The target is a dehydrogenase from Simiduia, or possibly one domain of it. Its site is a largely helical surface where acidic side chains lie among hydrophobic ones and short stretches of loop.

Target sequence: MSQPTTYLQHHIALINELISVAEKLLAMNTLREPQQEALYEQLQQLAKADADEDFYVLGQSILVKIVAAWPQLTPNISRDLFWFFGGDCLQYMPDEEIANYQALDEARHVADSADQPFDIATEKAKIFGLH

The binder is a nanobody, numbered sequentially along its chain rather than by an antibody scheme.

Starting binder: EVQLVESGGGLVQPGGSLRLSCAASGFFINKWYMSWVRQAPGKGLEWVSYISHGGFEINYADSVKGRFTISRDNSKNTLYLQMNSLRAEDTASYYCARGRGSSSDPYVWGQGTLVTVSS

The two are predicted to dock like this:
């Protein structure tokens, strides 16, 4: 049996997808914006970081700066990432979206407490698809 | 449903101490900035303190800095305010609040707990 992607691995993959888009945008831009290059480098560092005490604060800070300063990249930020990092990122989420992610987190907590695997895609389809 | 319930208020003499608790239900506080605000009788709301979702960013109003300590225990889903060296001007109803970040107005409020500081 294959091991399911962990919750952390799922979100690291989403960060790497965002990095890939950022790289393409920078390659297309004839005028290099220093703030956008700095944010690209910060995303690369975030994807390699240990998920320790400062990881979530750093991640929210980077995403908030992208929303403020990099409009071409902003649509490519997964909604999962805003919830994952939390904090200031929650300002970009409508109440119904937050309620859905809270329900998803409750389902994950139940599965973890029962030592059961948690399939993010399946549970998102259940919780988000009926709204 | 989402609820915040404050407790630990009461009557205390100047110079005394109290510890307020805020029990959250219907959500996990680990994603949210949490704060304390207070309302003195006949006055508007005054922000007191906030603490980030990871617990590493903490700020206080100048009026309470050095005397009050905010903390959180995400495993108990509870926010705390330790109040030391209490003064008459600290008399207020104290509310815990859930916000969508460091700069947002609080989104969800508790019912409050009354602190009275008098000799």

All structures and binding effects here are computed from modelled interfaces, not measured. Each mutant is made from, and compared with, the best design so far, called the template. The first template is the starting binder, which has no reliably modelled position on the target.

Q: Is the target predicted to be bound less tightly after p.Phe28Val in CDR1 and p.Phe56Leu in CDR2?

A: Yes, less tightly. Both changes trade an aromatic ring for a smaller aliphatic side chain, reducing the surface available for packing. Neither the template nor the mutant settles convincingly on the target, so contacts cannot explain the difference. Both phenylalanines stay.

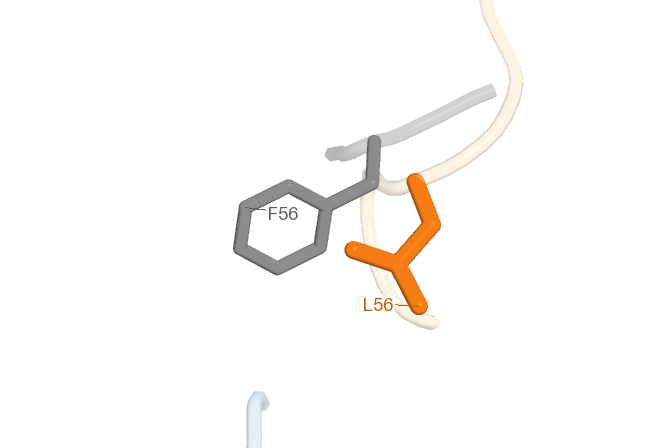
The site of p.Phe56Leu, with the old binder laid onto the new pose and no target residue near enough to draw; close-ups show old side chains in gray, new ones in orange and target residues in blue. The close-ups each come from a single predicted structure, whose polar contacts are dashed; the description keeps to bonds found in a majority of the models.

Q: What's the predicted binding verdict on p.Arg100Lys with p.Tyr107Asn, both in CDR3?

A: Favorable: stronger binding. The binder now has a defined position. Its Lys100 lies against the target's Leu90 and Gln91, hydrogen-bonds to the backbone of Met93 and forms a salt bridge with Asp95. Lysine suits such a spot, with a hydrocarbon stem for packing and a charged tip for polar partners. Asn107 makes no lasting contact, but it could act indirectly, so the credit belongs to the pair. This mutant becomes the template.

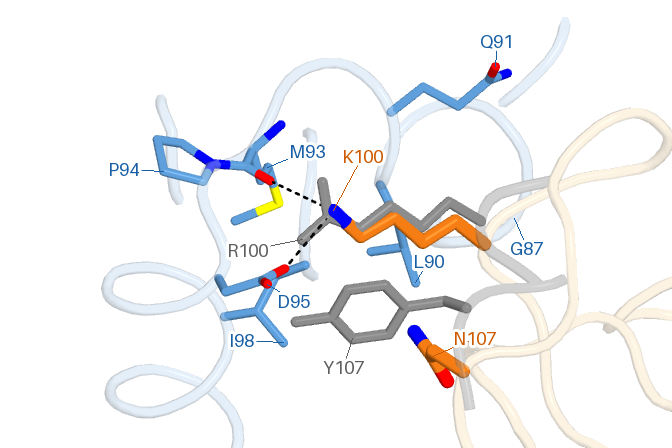
The changes p.Arg100Lys and p.Tyr107Asn, with target residues including Leu90, Gln91, Met93 and Asp95.

Q: In what direction, if any, would p.Gly54Thr in CDR2 move predicted binding?

A: Upward, by a large step. The binder's Gly54 only grazes the target's Glu53 and Val57, whereas threonine rests against Val57. Its methyl group probably supplies hydrophobic contact that glycine cannot, and its branched side chain may also steady the loop. This change is made alone, so the gain is its own, and Thr54 joins the template.

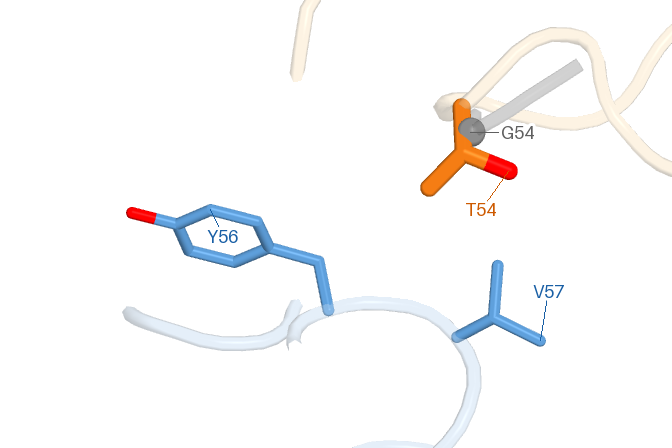
The change p.Gly54Thr beside the target's Tyr56 and Val57.

Q: Should the mutant with p.Phe28Leu and p.Tyr33Phe, both in CDR1, bind worse than the template in the model?

A: Yes, worse. The binder's Phe28 lies across the target's Asp105, Glu106 and His109, and leucine keeps no stable hold there. At position 33, phenylalanine retains tyrosine's contact with target Gly87 and adds Asp88. Losing the ring at 28 is the likelier cause, although the missing hydroxyl at 33 is not tested separately. Neither change is kept.

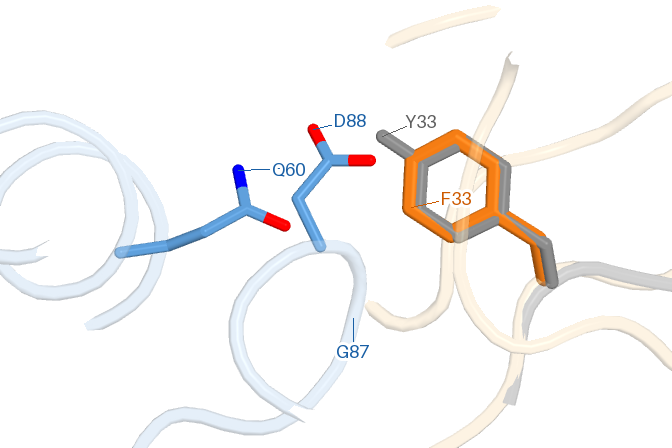
The change p.Tyr33Phe near the target's Gln60, Gly87 and Asp88.

Q: Do p.Gly99His and p.Gly101Tyr in CDR3 give the target a stronger predicted partner?

A: Yes, a stronger one. The binder's Gly101 hardly reaches the target's Gly87 and Asp88, while tyrosine lays its ring against Asp88 and Gln91. Next door, the binder's Ser102 gains a hydrogen bond to Asp88. Position 99 has no persistent contact as either residue. Tyr101 therefore looks like the main contributor, though His99 may help shape the loop. Both enter the template.

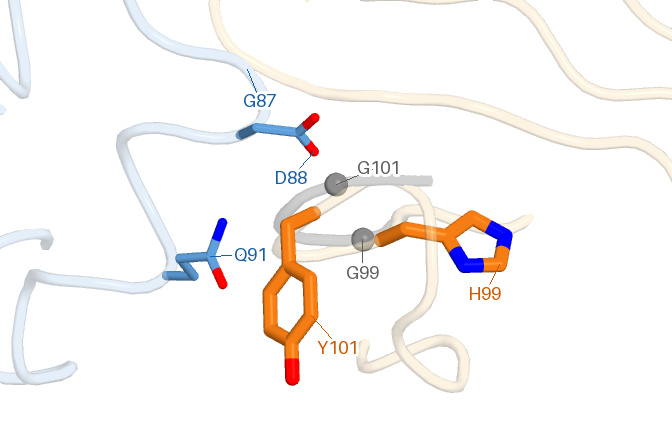
The changes p.Gly101Tyr and p.Gly99His, with the target's Gly87, Asp88 and Gln91.

Q: Is the target expected to be held less tightly after p.Ser103Asp and p.Ser104Thr in CDR3?

A: No, about equally tightly. Neither binder position engages the target consistently, before or after. The added charge and methyl group apparently have nothing to act on, and the template keeps its serines.

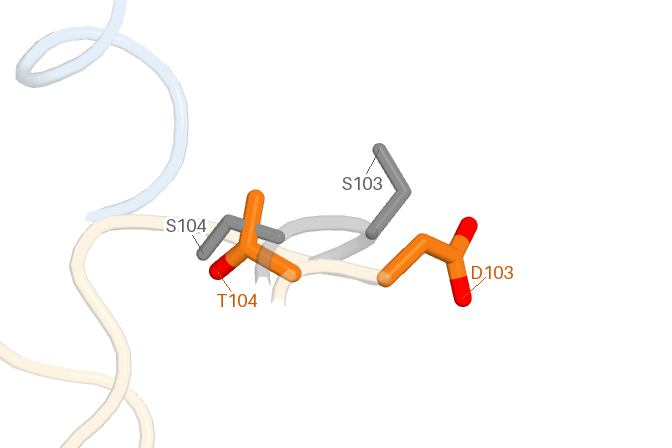
The changes p.Ser103Asp and p.Ser104Thr, with no target residue close enough to draw.

Q: What's the computed verdict on p.Tyr101Phe with p.Ser102Leu in CDR3?

A: Unfavorable: weaker binding. The binder's Phe101 covers the target's Asp88 and Gln91 as tyrosine does. Leu102 keeps the backbone hydrogen bond to Asp88, but has no hydroxyl to make serine's side-chain bond. That loss plausibly outweighs a new contact between binder Lys100 and target Ile98, although removing the tyrosine hydroxyl could also matter. The template is unchanged.

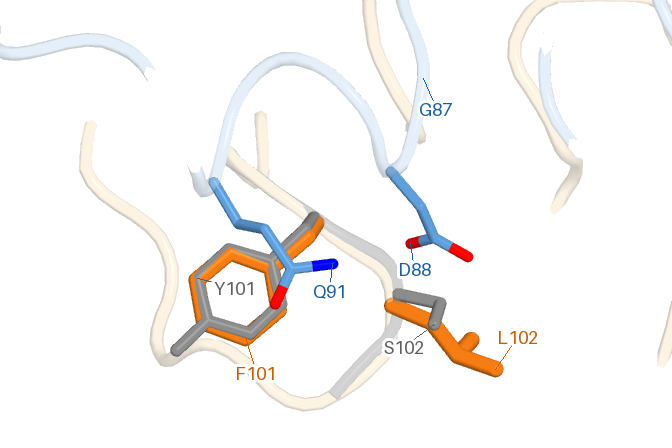
The changes p.Tyr101Phe and p.Ser102Leu, with the target's Gly87, Asp88 and Gln91.

Q: Which way, if any, would p.Phe28Ile and p.Trp32Tyr in CDR1 move modelled binding?

A: Downward. The binder's Ile28 merely brushes the target's Gln102 and Glu106, giving up phenylalanine's broad contact. Binder Trp32 spans the target's hydrophobic Leu90 and Ile98; the smaller tyrosine keeps Leu90 and hydrogen-bonds to Gln102, but loses Ile98. The new bond seems too little to repay the packing lost at both positions, and the mutant is set aside.

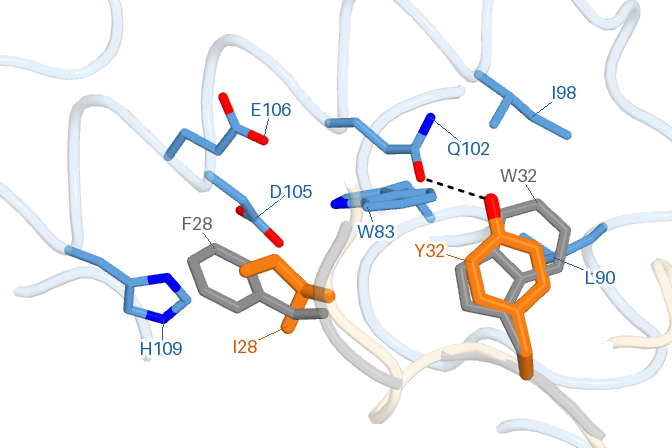
The changes p.Phe28Ile and p.Trp32Tyr, with target residues including Leu90, Ile98, Gln102 and Glu106.

Q: Should p.Ser103Asp on its own be expected to bind worse than the template?

A: No, about the same. Like serine, the aspartate at this CDR3 position finds no regular partner on the target. A negative charge appears tolerable here despite the acidic site, presumably because it stays clear of the interface. Ser103 remains.

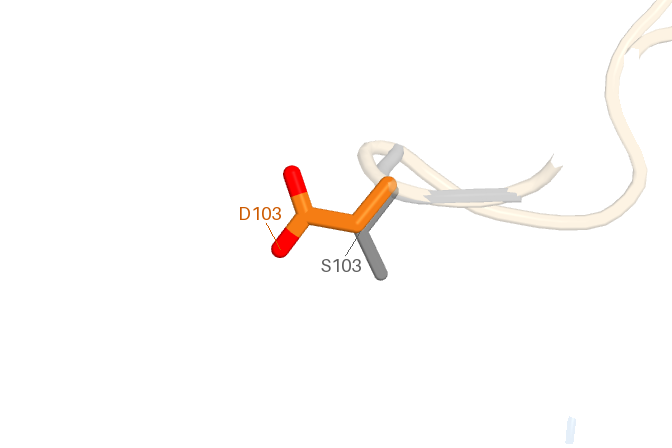
The change p.Ser103Asp, with no target residue within drawing range.

Q: Do p.Trp32Val in CDR1 and p.Lys100His in CDR3 make a stronger partner in the prediction?

A: No, a far weaker one. The binder's Val32 scarcely reaches target Leu90, where tryptophan covers both Leu90 and Ile98. Binder His100 leans on Ile98 but loses lysine's Leu90 contact, Met93 hydrogen bond and Asp95 salt bridge. Histidine is shorter and mostly uncharged at neutral pH, making it a poor stand-in. Both changes strip contacts from the same patch, so their shares cannot be separated. Neither is carried forward.

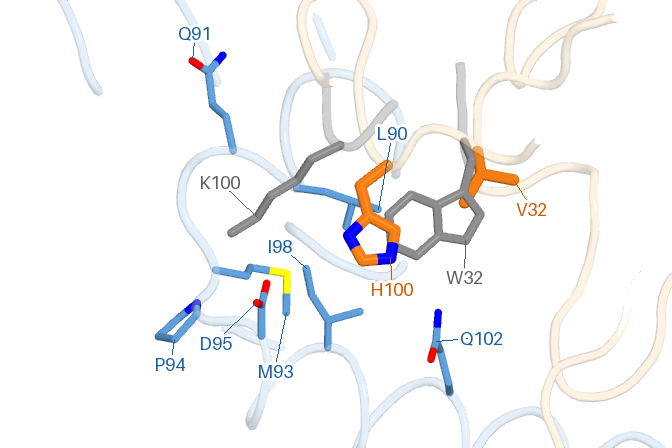
The changes p.Lys100His and p.Trp32Val, with target residues including Leu90, Met93, Asp95 and Ile98.

Q: Does the model have the target bound less tightly after p.Tyr33Arg in CDR1 and p.His53Tyr in CDR2?

A: Yes, much less tightly. In the template, binder Tyr33 rests on the target's Gly87 and Asp88. Binder His53 fits against Gln60, Gly86 and Gly87 and hydrogen-bonds to the backbone of Phe85. In the mutant, Arg33 holds nothing steadily, even with acidic residues on offer, and Tyr53 lies on Leu90 and Ile98 instead. That relocation suggests the binder has shifted, perhaps because the new side chains do not fit against the glycine loop. The template stands.

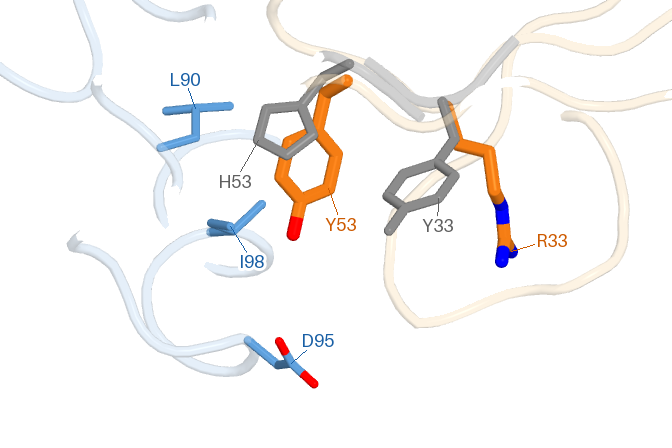
The changes p.His53Tyr and p.Tyr33Arg, with the old binder laid onto the new pose and the target's Leu90, Asp95 and Ile98 drawn.

Q: What's the predicted verdict on p.Lys31Leu in CDR1 with p.Lys100His in CDR3?

A: Strongly unfavorable: much weaker binding. The binder's Lys31 lies against target Trp83 and hydrogen-bonds to the backbones of Trp83 and Phe84, while its own backbone pairs with Gly87. Leucine has no amino group for those side-chain bonds, and the second change removes the lysine that reaches Met93 and Asp95. The mutant has no dependable pose, so its contacts cannot be read and neither change can be singled out. Both lysines stay.

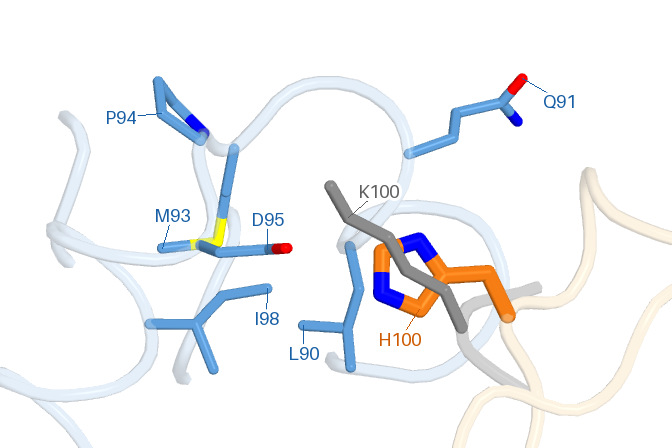
The change p.Lys100His, with the mutant laid onto the earlier design's pose near target residues including Leu90, Met93 and Asp95.

Q: In what direction, if any, would p.Gly26Val and p.Phe28Lys in CDR1 move computed binding?

A: Sharply downward. The template's Gly26 backbone hydrogen-bonds to the target's Gln102, and its Phe28 covers Asp105, Glu106 and His109. The mutant can no longer be placed with confidence. Lysine might seem a natural match for those acids, but it lacks the ring's flat surface, and valine may disallow a backbone shape that glycine permits. Either could be responsible, and neither is adopted.

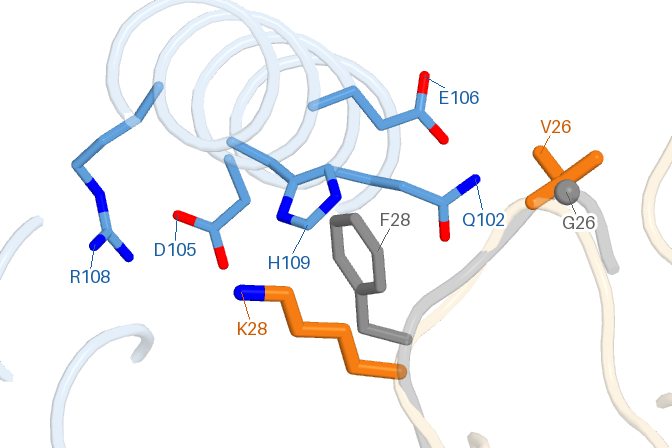
The changes p.Phe28Lys and p.Gly26Val, with the mutant laid onto the earlier design's pose near target residues including Gln102, Asp105, Glu106 and His109.

Q: Should the p.Phe28Tyr mutant, changed in CDR1, be predicted to bind worse than the template?

A: No, about the same. Tyrosine covers the target's Asp105, Glu106 and His109 just as phenylalanine does, and binder Phe56 loses its contact with target Glu53 at no evident cost. Together with the leucine, isoleucine and lysine mutants, this suggests that the aromatic ring is what counts at position 28. With nothing gained, Phe28 stays.

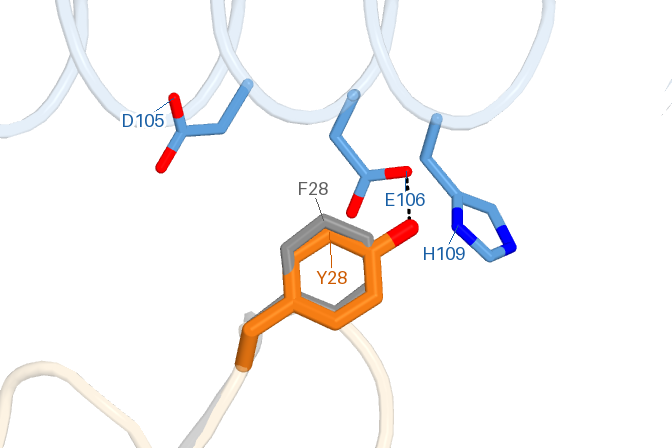
The change p.Phe28Tyr against the target's Asp105, Glu106 and His109.

Q: Does p.Ser104Thr alone, in CDR3, give the target a stronger modelled partner?

A: No, an equivalent one. Neither serine nor threonine keeps hold of the target here. Since p.Ser103Asp is also neutral alone, the earlier double mutant is unlikely to hide opposing effects. The template keeps Ser104.

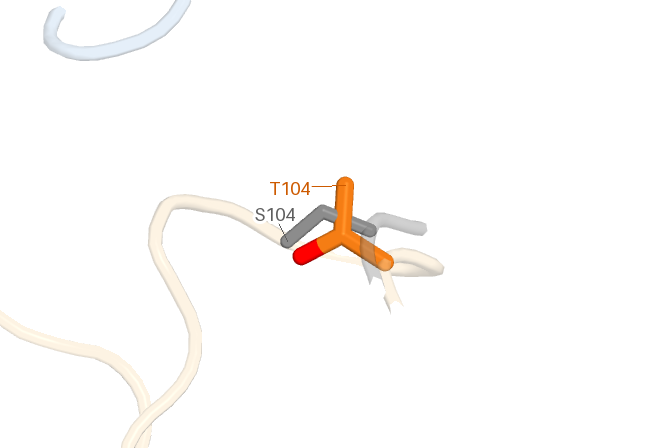
The change p.Ser104Thr, with no target residue near enough to show.

Q: Is the target predicted to be bound less tightly after p.Lys100Ile in CDR3?

A: Yes, far less tightly. Isoleucine preserves the packing against target Leu90 but loses the hydrogen bond to the Met93 backbone and the salt bridge with Asp95. This single change isolates the binder's Lys100 and suggests that much of its value lies in its charged tip, which also fits both His100 mutants. Lysine is retained.

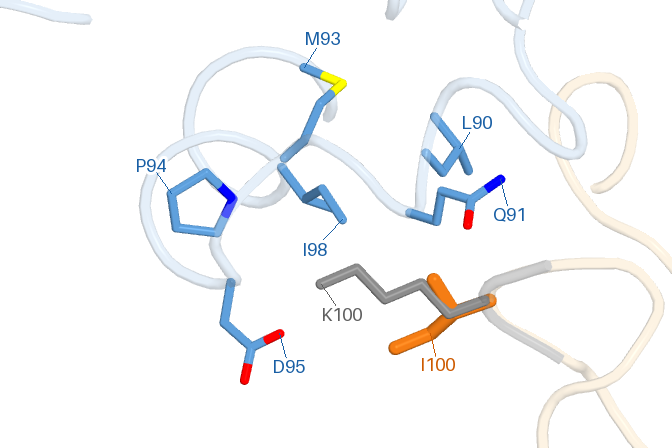
The change p.Lys100Ile, with target residues including Leu90, Met93 and Asp95.

The best design overall is the remaining template, which carries p.Gly54Thr, p.Gly99His, p.Arg100Lys, p.Gly101Tyr and p.Tyr107Asn. It has a confidently modelled interface and is predicted to bind far better than the starting binder.

Final binder: EVQLVESGGGLVQPGGSLRLSCAASGFFINKWYMSWVRQAPGKGLEWVSYISHTGFEINYADSVKGRFTISRDNSKNTLYLQMNSLRAEDTASYYCARHKYSSSDPNVWGQGTLVTVSS

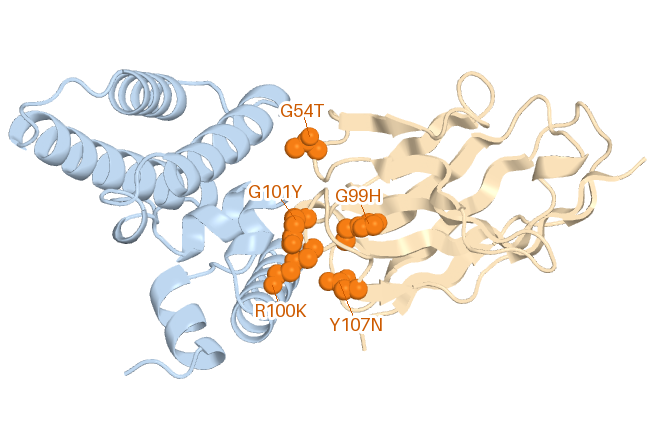
The whole final complex, with the target in pale blue, the binder in pale orange and side chains that differ from the start as orange spheres.

Against this target, the predictions favor aromatic packing combined with precisely placed polar groups. The clearest evidence comes from single changes: threonine rather than glycine at binder position 54, beside the target's Tyr56 and Val57; lysine at 100, reaching Met93 and Asp95; and either phenylalanine or tyrosine at 28, over Asp105, Glu106 and His109.

Paired changes support the rest less directly. In CDR1, the models favor Gly26 by the target's Gln102, Lys31 at the Trp83 and Phe84 backbone, Trp32 across Leu90 and Ile98, and Tyr33 on Gly87 and Asp88. In CDR2 they favor His53 against the glycine loop, while Phe56 rests on the target's Glu53 and Val57. In CDR3 they favor a ring at 101 and the hydroxyl of Ser102, both meeting target Asp88.

The predictions argue against shrinking the rings at binder positions 28 and 32, replacing the hydrogen-bonding side chains at 31, 100 and 102 with hydrocarbon, or adding positive charge merely because the site is acidic. Positions 103 and 104 tolerate the changes tried, but offer no predicted gain.